# Mutating an antibody Fv against a bacterial DUF2442 domain-containing protein

Target, the DUF2442 domain-containing protein: MIPRVITVKYLDYYKLRLTFEDNKKVEIDLKPYLWGEAFEPLKKIEYFKKVRIDETTGTIMWPNGTDLSPEFLYKQSQ

Starting Fv, with heavy and light chains each numbered sequentially: VH: QVKLVESGGGVVQPGRSLRLSCEASGFTFRGGITHWVRQAPGKGLEWVAVIYRGESFKYYADSVKGRFTISRDNSKNTVFMQMDSLRAEDTAVYYCHRVRFDGEYLLTYWGQGTLVTVSS VL: DIQMTQSPSTLSASVGDRVTITCRASQSIDDDLAWYQQKAGKAPKLLIYKATSLESGVPSRFSGSGSETDFTLTISSLQPDDVATYYCQQLKSSSHTFGQGTKVEIK

Co-folded model of the target and the binder:
């Protein structure tokens, strides 16, 4: 079972730093993954910065309800 | 294991209403987008409506605007479509279609459909 | 609305033939395109996403190419199990419009 994401921090560009509940830390550039209609608003940095932790799903989410799975994010380890 | 089950189809006269349901099992509504897609007998697929998980983002095909309303109840993992002022041209199998963009992947799910027949 | 024009409407070929189905978008959709296979009486099944990425469990004889406005689905060697109707779907806008469909038959 993949650990939940517990913190998210905006770095710059389309980059985030994530901490998982097992204390793993991931820095990821999300630019390559902003495709499809759900992610189109995220191409605007002002919207991208609105990311938060969603307690229900245990991952990052944007205001329109778009998220990324903990499985995808965890695989992006440094 | 993810399953989508549509219900609420039937035979109705023009001008009447039906309410379709799409119940999801085997997952929560995690970041996904739910669409209704219809297919008239012997015809191709036609997109009808979409609802997002966050905020009340809803969009409709021009052919159904003002007559159809999509809604959701997250506590029941269910998406609804209220279809008012039905016309013969709305006769179709209605599919619940869920889509998730997840990094490099696209996750899609389809129900088996529910038939709506609008005739005198 | 983004219109998807699919060609041909019907395609008849022999087992082992290479078949090609095309889809044109009315405006650029980048590579935000999916291809589906639908067999009679069944819901559609995803084959290709993001224009070129093969869905897990789909035979490698299926491939997708193209970007922007012009897209192609190729079956390198047609099999009896490939008899179906194929649809492209744009994923760029919230109105996930489909092409008209291509019915593939075996001669």
């Amino acid at each position: 079972m993949i650990p939940r994401v517990i913190t998210v921090k905006y770095l710059d560009y389309y980059k985030l730093r994530l901490t998982f509940e097992d204390n793993k830390k991931v820095e990821i550039d999300l630019k390559p993954y902003l495709w499809g209609e759900a992610f189109e608003p995220l191409k605007k940095i002002e919207y991208f910065k609105k990311v938060r932790i969603d307690e229900t799903t245990g991952t990052i989410m944007w205001p329109n309800g778009t998220d990324l799975s903990p499985e995808f994010l965890y695989k992006q380890s440094q | 294991q993810v399953k989508l089950v549509e219900s609420g189809g039937g035979v109705v006269q023009p001008g009447r209403s039906l309410r379709l349901s799409c119940e999801a099992s085997g997952f929560t509504f995690r970041g996904g987008i739910t669409h209704w897609v219809r297919q008239a007998p012997g015809k191709g697929l036609e997109w009808v409506a979409v609802i997002y998980r966050g905020e009340s983002f809803k969009y409709y095909a021009d052919s159904v605007k003002g007559r159809f309303t999509i809604s959701r109840d997250n506590s029941k993992n269910t998406v609804f479509m209220q279809m008012d002022s039905l016309r013969a041209e709305d006769t179709a199998v209605y599919y619940c279609h869920r889509v998730r963009f997840d990094g490099e992947y696209l996750l899609t799910y389809w129900g088996q459909g529910t038939l709506v027949t609008v005739s005198s | 609305d983004i219109q998807m024009t699919q060609s041909p409407s019907t395609l008849s070929a022999s087992v082992g033939d290479r078949v090609t189905i095309t889809c044109r978008a009315s405006q650029s959709i980048d590579d935000d395109l999916a291809w589906y296979q639908q067999k009679a009486g069944k819901a559609p099944k995803l084959l290709i996403y993001k224009a070129t990425s093969l869905e897990s469990g789909v035979p490698s004889r299926f491939s997708g190419s193209g970007s922007e406005t012009d897209f192609t689905l190729t079956i390198s060697s047609l099999q009896p199990d490939d008899v179906a109707t194929y649809y492209c779907q744009q994923l760029k806008s919230s109105s996930h419009t489909f092409g008209q469909g291509t019915k593939v038959e075996i001669k």

All structures and binding outcomes here are computed, and none has been measured.

## Candidate 1

Grafting heavy Glu55 to Met, Asp102 to Trp and Tyr105 to Met onto the starting design is predicted to loosen its grip sharply. No reliable pose emerges. Positions 55 and 105 only graze the target, whereas Asp102 in CDR-H3 hydrogen-bonds to target Ser69, so its bulky replacement is a plausible, unproven cause.

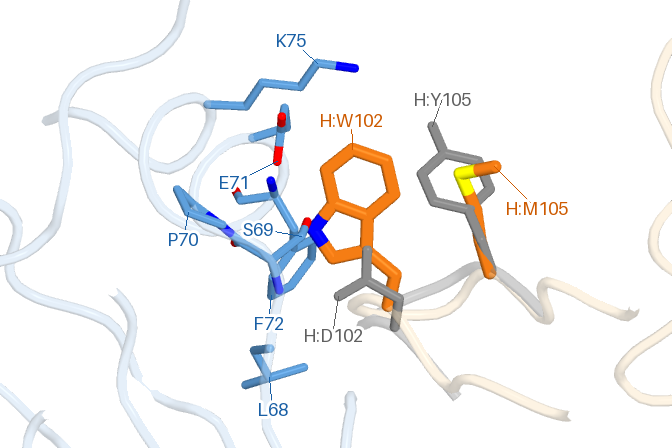
Heavy Asp102 to Trp and Tyr105 to Met, overlaid on the earlier pose near target Leu68, Ser69 and Phe72, with old side chains gray, new ones orange and target residues blue. In every panel, a dashed line is a polar contact in that particular model; the text goes by what most predictions agree on, which may be fewer bonds.

## Candidate 2

For the light His96 to Thr variant, predicted affinity rises. The histidine in CDR-L3 hydrogen-bonds to target Glu37, which threonine only brushes. Light Ser94 also loses its bond to Glu37, but heavy Tyr52 gains one to that residue's backbone. The smaller side chain may let Glu37 settle better against the heavy chain. This becomes the working design.

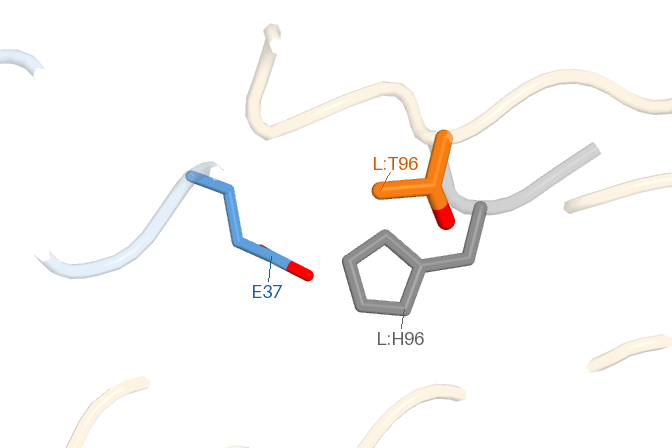
Light His96 to Thr beside target Glu37.

## Candidate 3

What is modeled here is heavy Glu104 to Pro, and it appears to enhance binding. This CDR-H3 position keeps its contact with target Tyr33 and now reaches Phe72 too. Proline's nonpolar ring probably suits these aromatics better than a carboxylate, and may stiffen the loop. It is carried forward.

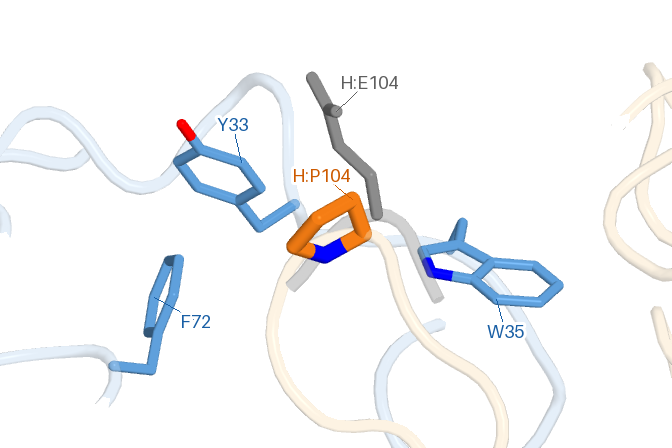
Heavy Glu104 to Pro with target Tyr33, Trp35 and Phe72.

## Candidate 4

Combining heavy Tyr52 to His, light Tyr49 to His and light Leu91 to Ile is predicted to be detrimental relative to the working design. Tyr52 in CDR-H2 hydrogen-bonds to target Glu37 and rests against Ala38 and Asn64, while the shorter histidine hardly reaches that patch. Both new light residues touch target Trp35. The lost bonds look costly, but their share is not isolated.

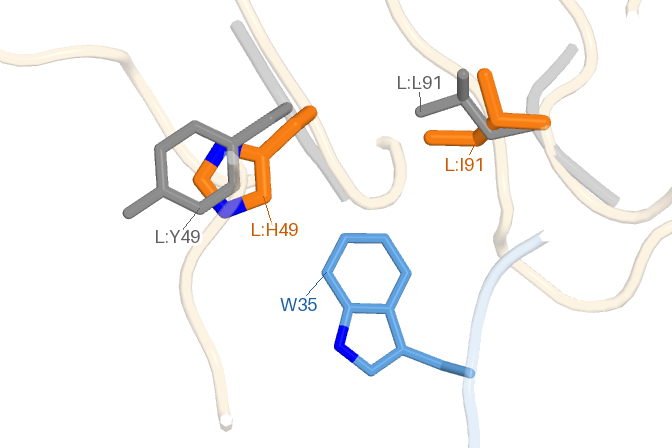
Light Leu91 to Ile and Tyr49 to His around target Trp35.

## Candidate 5

Grafting light Leu91 to Ile alone onto the working design loosens its modeled grip. This CDR-L3 residue keeps its backbone bond to target Glu37 and adds contact with Trp35. However, light Asp32 comes off Trp35 and light Thr96 off Glu37. Branching close to the backbone may disturb the neighbors enough to outweigh the new contact.

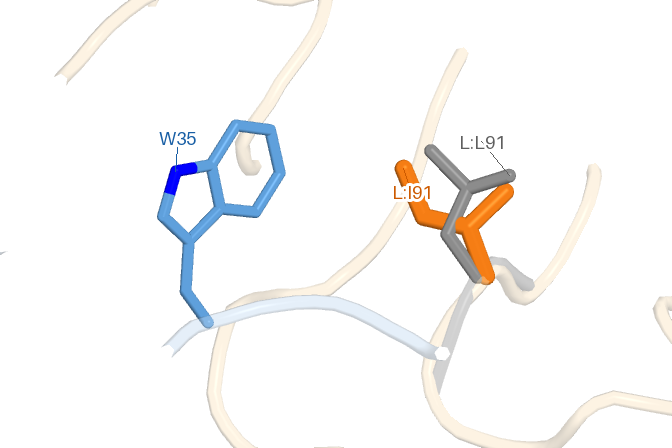
Light Leu91 to Ile next to target Trp35.

## Candidate 6

For the heavy Ser56 to Glu variant, computed affinity stays about level. Neither side chain makes lasting contact with the target from this CDR-H2 position, so the added charge has no evident partner. The working design keeps serine.

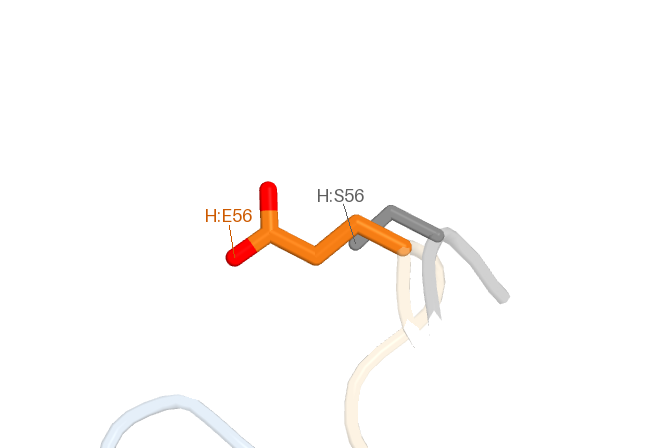
Heavy Ser56 to Glu, with no target residue near enough to draw.

## Candidate 7

Modeling heavy Ile33 to Ser, heavy Asp102 to Asn and light Leu91 to Ile together suggests severely impaired binding. Ile33 in CDR-H1 lies against target Glu37 and Ala38, and serine gives up most of that contact. Asn102 still hydrogen-bonds to target Ser69 but packs less closely, and heavy Tyr52 loses its bond to the Glu37 backbone. The drop exceeds that of Ile91 alone, implicating one or both heavy mutations.

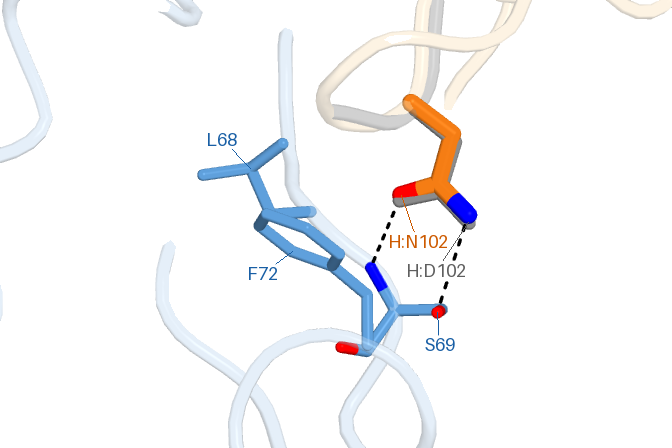
Heavy Asp102 to Asn with target Leu68, Ser69 and Phe72.

## Candidate 8

Heavy Thr108 to Ser is likely neutral for predicted binding. Neither residue engages the target from this end of CDR-H3, so removing a methyl group has little to disturb. Threonine stays.

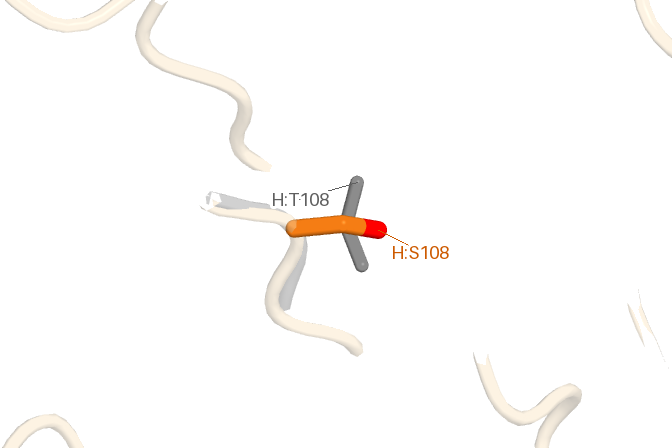
Heavy Thr108 to Ser, with no target residue within drawing range.

## Candidate 9

Adding heavy Thr34 to Ser, heavy Ser56 to Lys and light Leu91 to Ile is expected to loosen the working design's grip. The heavy positions have no stable target contact before or after. Ile91 again touches target Trp35 while light Thr96 loses its packing on Glu37, and this mutation could account for the decline by itself.

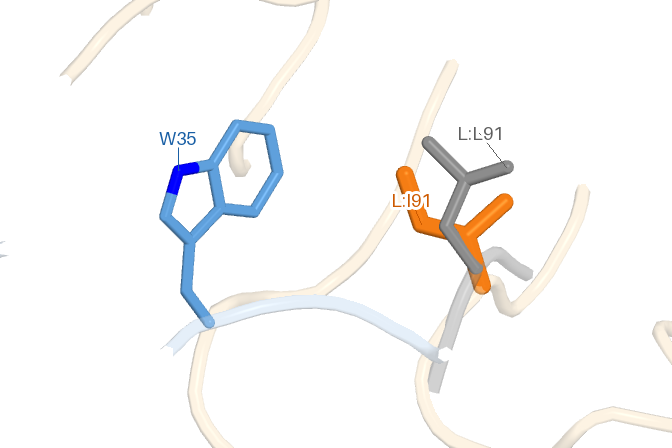
Light Leu91 to Ile alongside target Trp35.

## Candidate 10

For the variant with light Lys92 to Glu, Ser93 to Asn and Thr96 to Ala, predicted affinity falls. Lys92 forms a salt bridge with target Glu40, although it also sits near Lys43. Glutamate replaces that bridge with a like-charge pairing. Position 93 skims target Glu37 either way, Ala96 makes less contact there than threonine, and heavy Tyr52 loses a bond to it. Charge reversal is a reasonable suspect, though not tested alone.

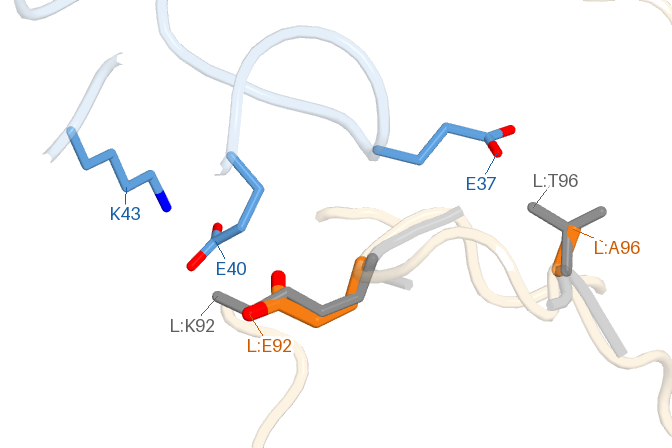
Light Lys92 to Glu and Thr96 to Ala with target Glu37, Glu40 and Lys43.

## Candidate 11

The model here carries heavy Ile33 to Gly, Tyr52 to Arg and Pro104 to Val, and binding appears greatly impaired. There is no dependable pose to inspect. The mutations replace side chains that hold target Glu37 and Ala38 and the proline against Tyr33 and Phe72, so several supports may fail together.

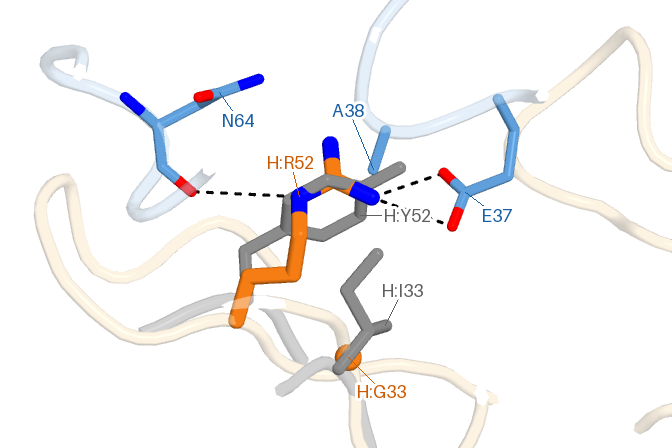
Heavy Tyr52 to Arg and Ile33 to Gly near target Glu37, Ala38 and Asn64.

## Candidate 12

Heavy Gly31 to Asn, Phe101 to Arg and Gly103 to Arg are together predicted to be strongly detrimental. The complex cannot be placed with confidence. In the working design, Phe101 lies along the target from Trp35 to Phe39, Gly103 bonds to Trp35 through its backbone, and Gly31 grazes target Gly65 and Asp67. Long, charged arginines probably fit poorly in this close, aromatic setting.

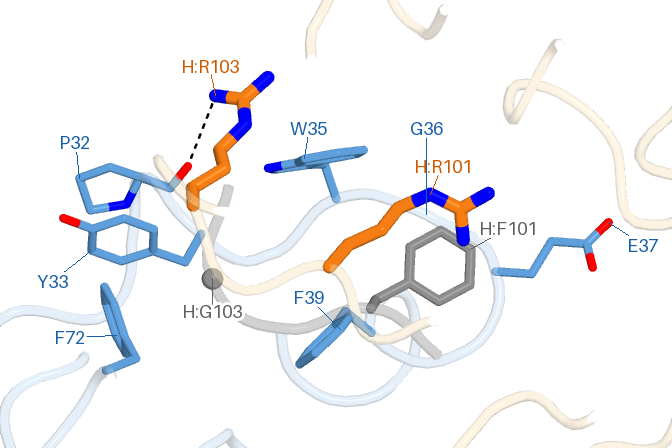
Heavy Phe101 to Arg and Gly103 to Arg near target Tyr33, Trp35, Glu37 and Phe39.

## Candidate 13

Grafting heavy Arg30 to Tyr, Ser56 to Glu and Leu107 to Phe onto the working design improves its predicted grip. At position 30 in CDR-H1, contact shifts from target Thr56 to Thr57, where a flat ring may sit better than a flexible arginine. Positions 56 and 107 stay clear of the target. Glu56 was neutral alone, which points to Tyr30 or an indirect effect of Phe107. All three are carried forward.

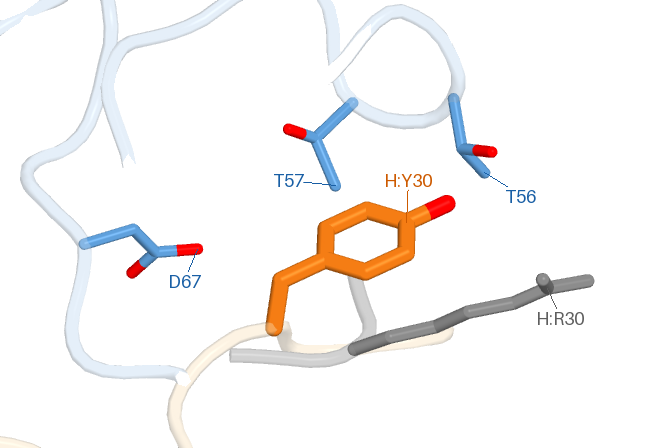
Heavy Arg30 to Tyr with target Thr56, Thr57 and Asp67.

## Candidate 14

With heavy Phe101 to Ile, heavy Asp102 to Ser and light Leu91 to Tyr, computed affinity falls steeply. Ile101 retains target Trp35, Gly36 and Phe39 but no longer covers Glu37 and Ala38, and heavy Tyr52 loses a bond to Glu37. Ser102 keeps the hydrogen bonds to target Ser69 without the packing. Tyr91 adds contact with Trp35 and Gly36, while light Asp32 comes off Trp35. The individual costs cannot be separated.

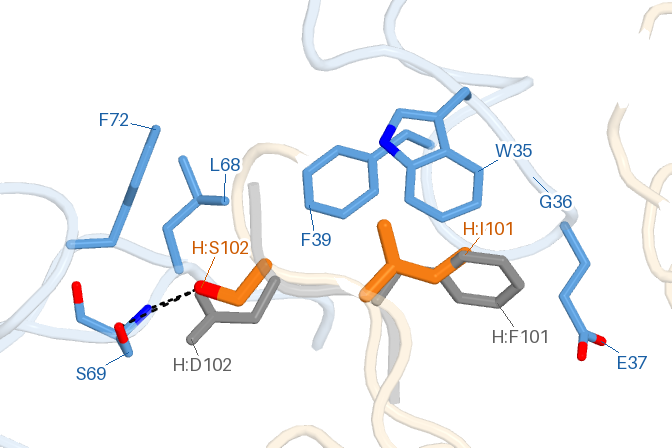
Heavy Phe101 to Ile and Asp102 to Ser with target Trp35, Glu37, Phe39 and Ser69.

## Candidate 15

What is modeled next is heavy Tyr30 to Gly, heavy Phe101 to Ile and light Asp32 to Tyr, and the set appears to impair binding badly. Gly30 gives up most contact with target Thr57. Light Tyr32 trades a bond to the target Gly36 backbone for one to Lys43, which loses its salt bridge with light Asp30. Ile101 again leaves Glu37 and Ala38 uncovered, and heavy Tyr52 again loses a bond, suggesting that the phenyl ring helps organize this site.

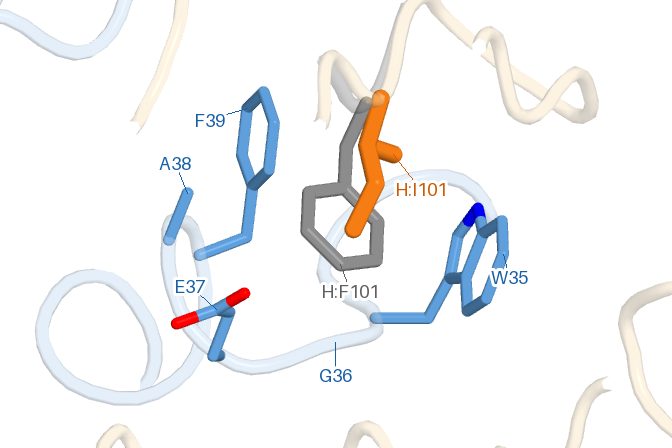
Heavy Phe101 to Ile along target Trp35 through Phe39.

## Candidate 16

Light Lys50 to Ala is likely neutral for modeled binding. Both residues touch target Trp35 from CDR-L2, so lysine's length and charge seem dispensable. The working design keeps lysine.

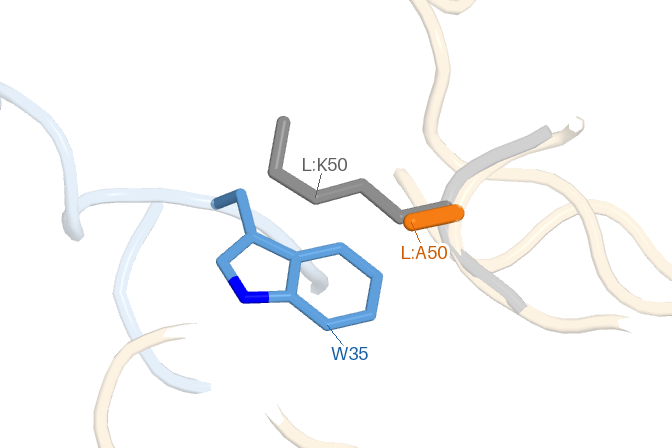
Light Lys50 to Ala beside target Trp35.

## Candidate 17

Grafting heavy Glu55 to Tyr, Arg100 to Phe and Asp102 to Gln onto the working design greatly loosens its predicted grip. Phe100 cannot replace arginine's salt bridge with target Asp67, and Tyr55 loses contact with Pro63. Gln102 still bonds to target Ser69 but packs against Leu68 instead, while heavy Pro104 leaves Phe72. The missing salt bridge and a shifted CDR-H3 could both contribute.

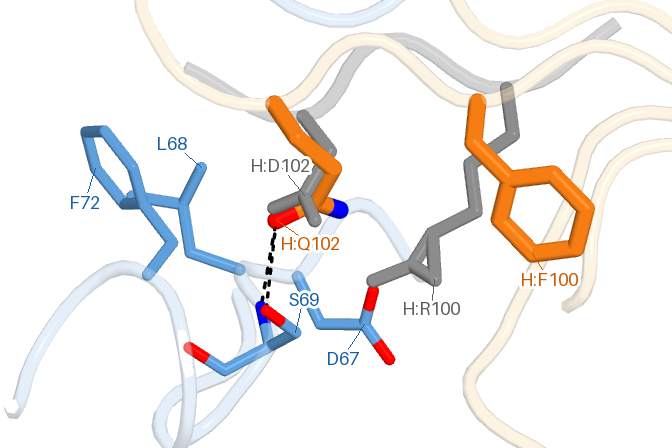
Heavy Asp102 to Gln and Arg100 to Phe with target Asp67, Leu68, Ser69 and Phe72.

## The best design and what the target wants

Candidate 13 is best overall, with a confidently modeled interface and much better predicted binding than the start. It carries heavy Tyr30, Glu56, Pro104 and Phe107, plus light Thr96.

Its sequence: VH: QVKLVESGGGVVQPGRSLRLSCEASGFTFYGGITHWVRQAPGKGLEWVAVIYRGEEFKYYADSVKGRFTISRDNSKNTVFMQMDSLRAEDTAVYYCHRVRFDGPYLFTYWGQGTLVTVSS VL: DIQMTQSPSTLSASVGDRVTITCRASQSIDDDLAWYQQKAGKAPKLLIYKATSLESGVPSRFSGSGSETDFTLTISSLQPDDVATYYCQQLKSSSTTFGQGTKVEIK

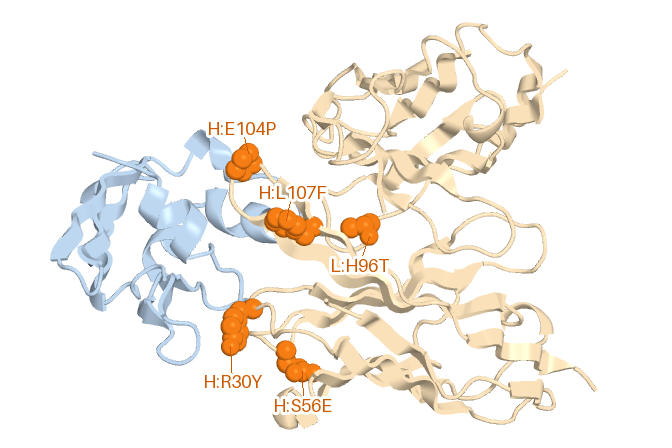
The whole final complex, with the target pale blue, the Fv pale orange and side chains that differ from the start as orange spheres.

The predictions favor a close fit around target Trp35 through Phe39: an aromatic ring at heavy 101, glycine at heavy 103, and heavy Ile33 and Tyr52 to pack against and hydrogen-bond to Glu37, respectively. Around that core, they favor heavy Arg100 opposite target Asp67, heavy Asp102 at Ser69 and light Lys92 opposite Glu40. Heavy Tyr30 against target Thr57 may also help. These preferences rest on contacts and combined mutations.

Single mutations give firmer support for proline at heavy 104 against target Tyr33 and Phe72, threonine over histidine at light 96, and leucine over isoleucine at light 91. Heavy 56, heavy 108 and light 50 tolerate the substitutions tried alone.

The models argue against shrinking the side chains around target Glu37 and Ala38 at heavy 33, 52 and 101, putting arginines beside Trp35, or removing the charged partners of Asp67 and Glu40. Extra contact with Trp35 is not enough to improve predicted binding when neighboring contacts are lost.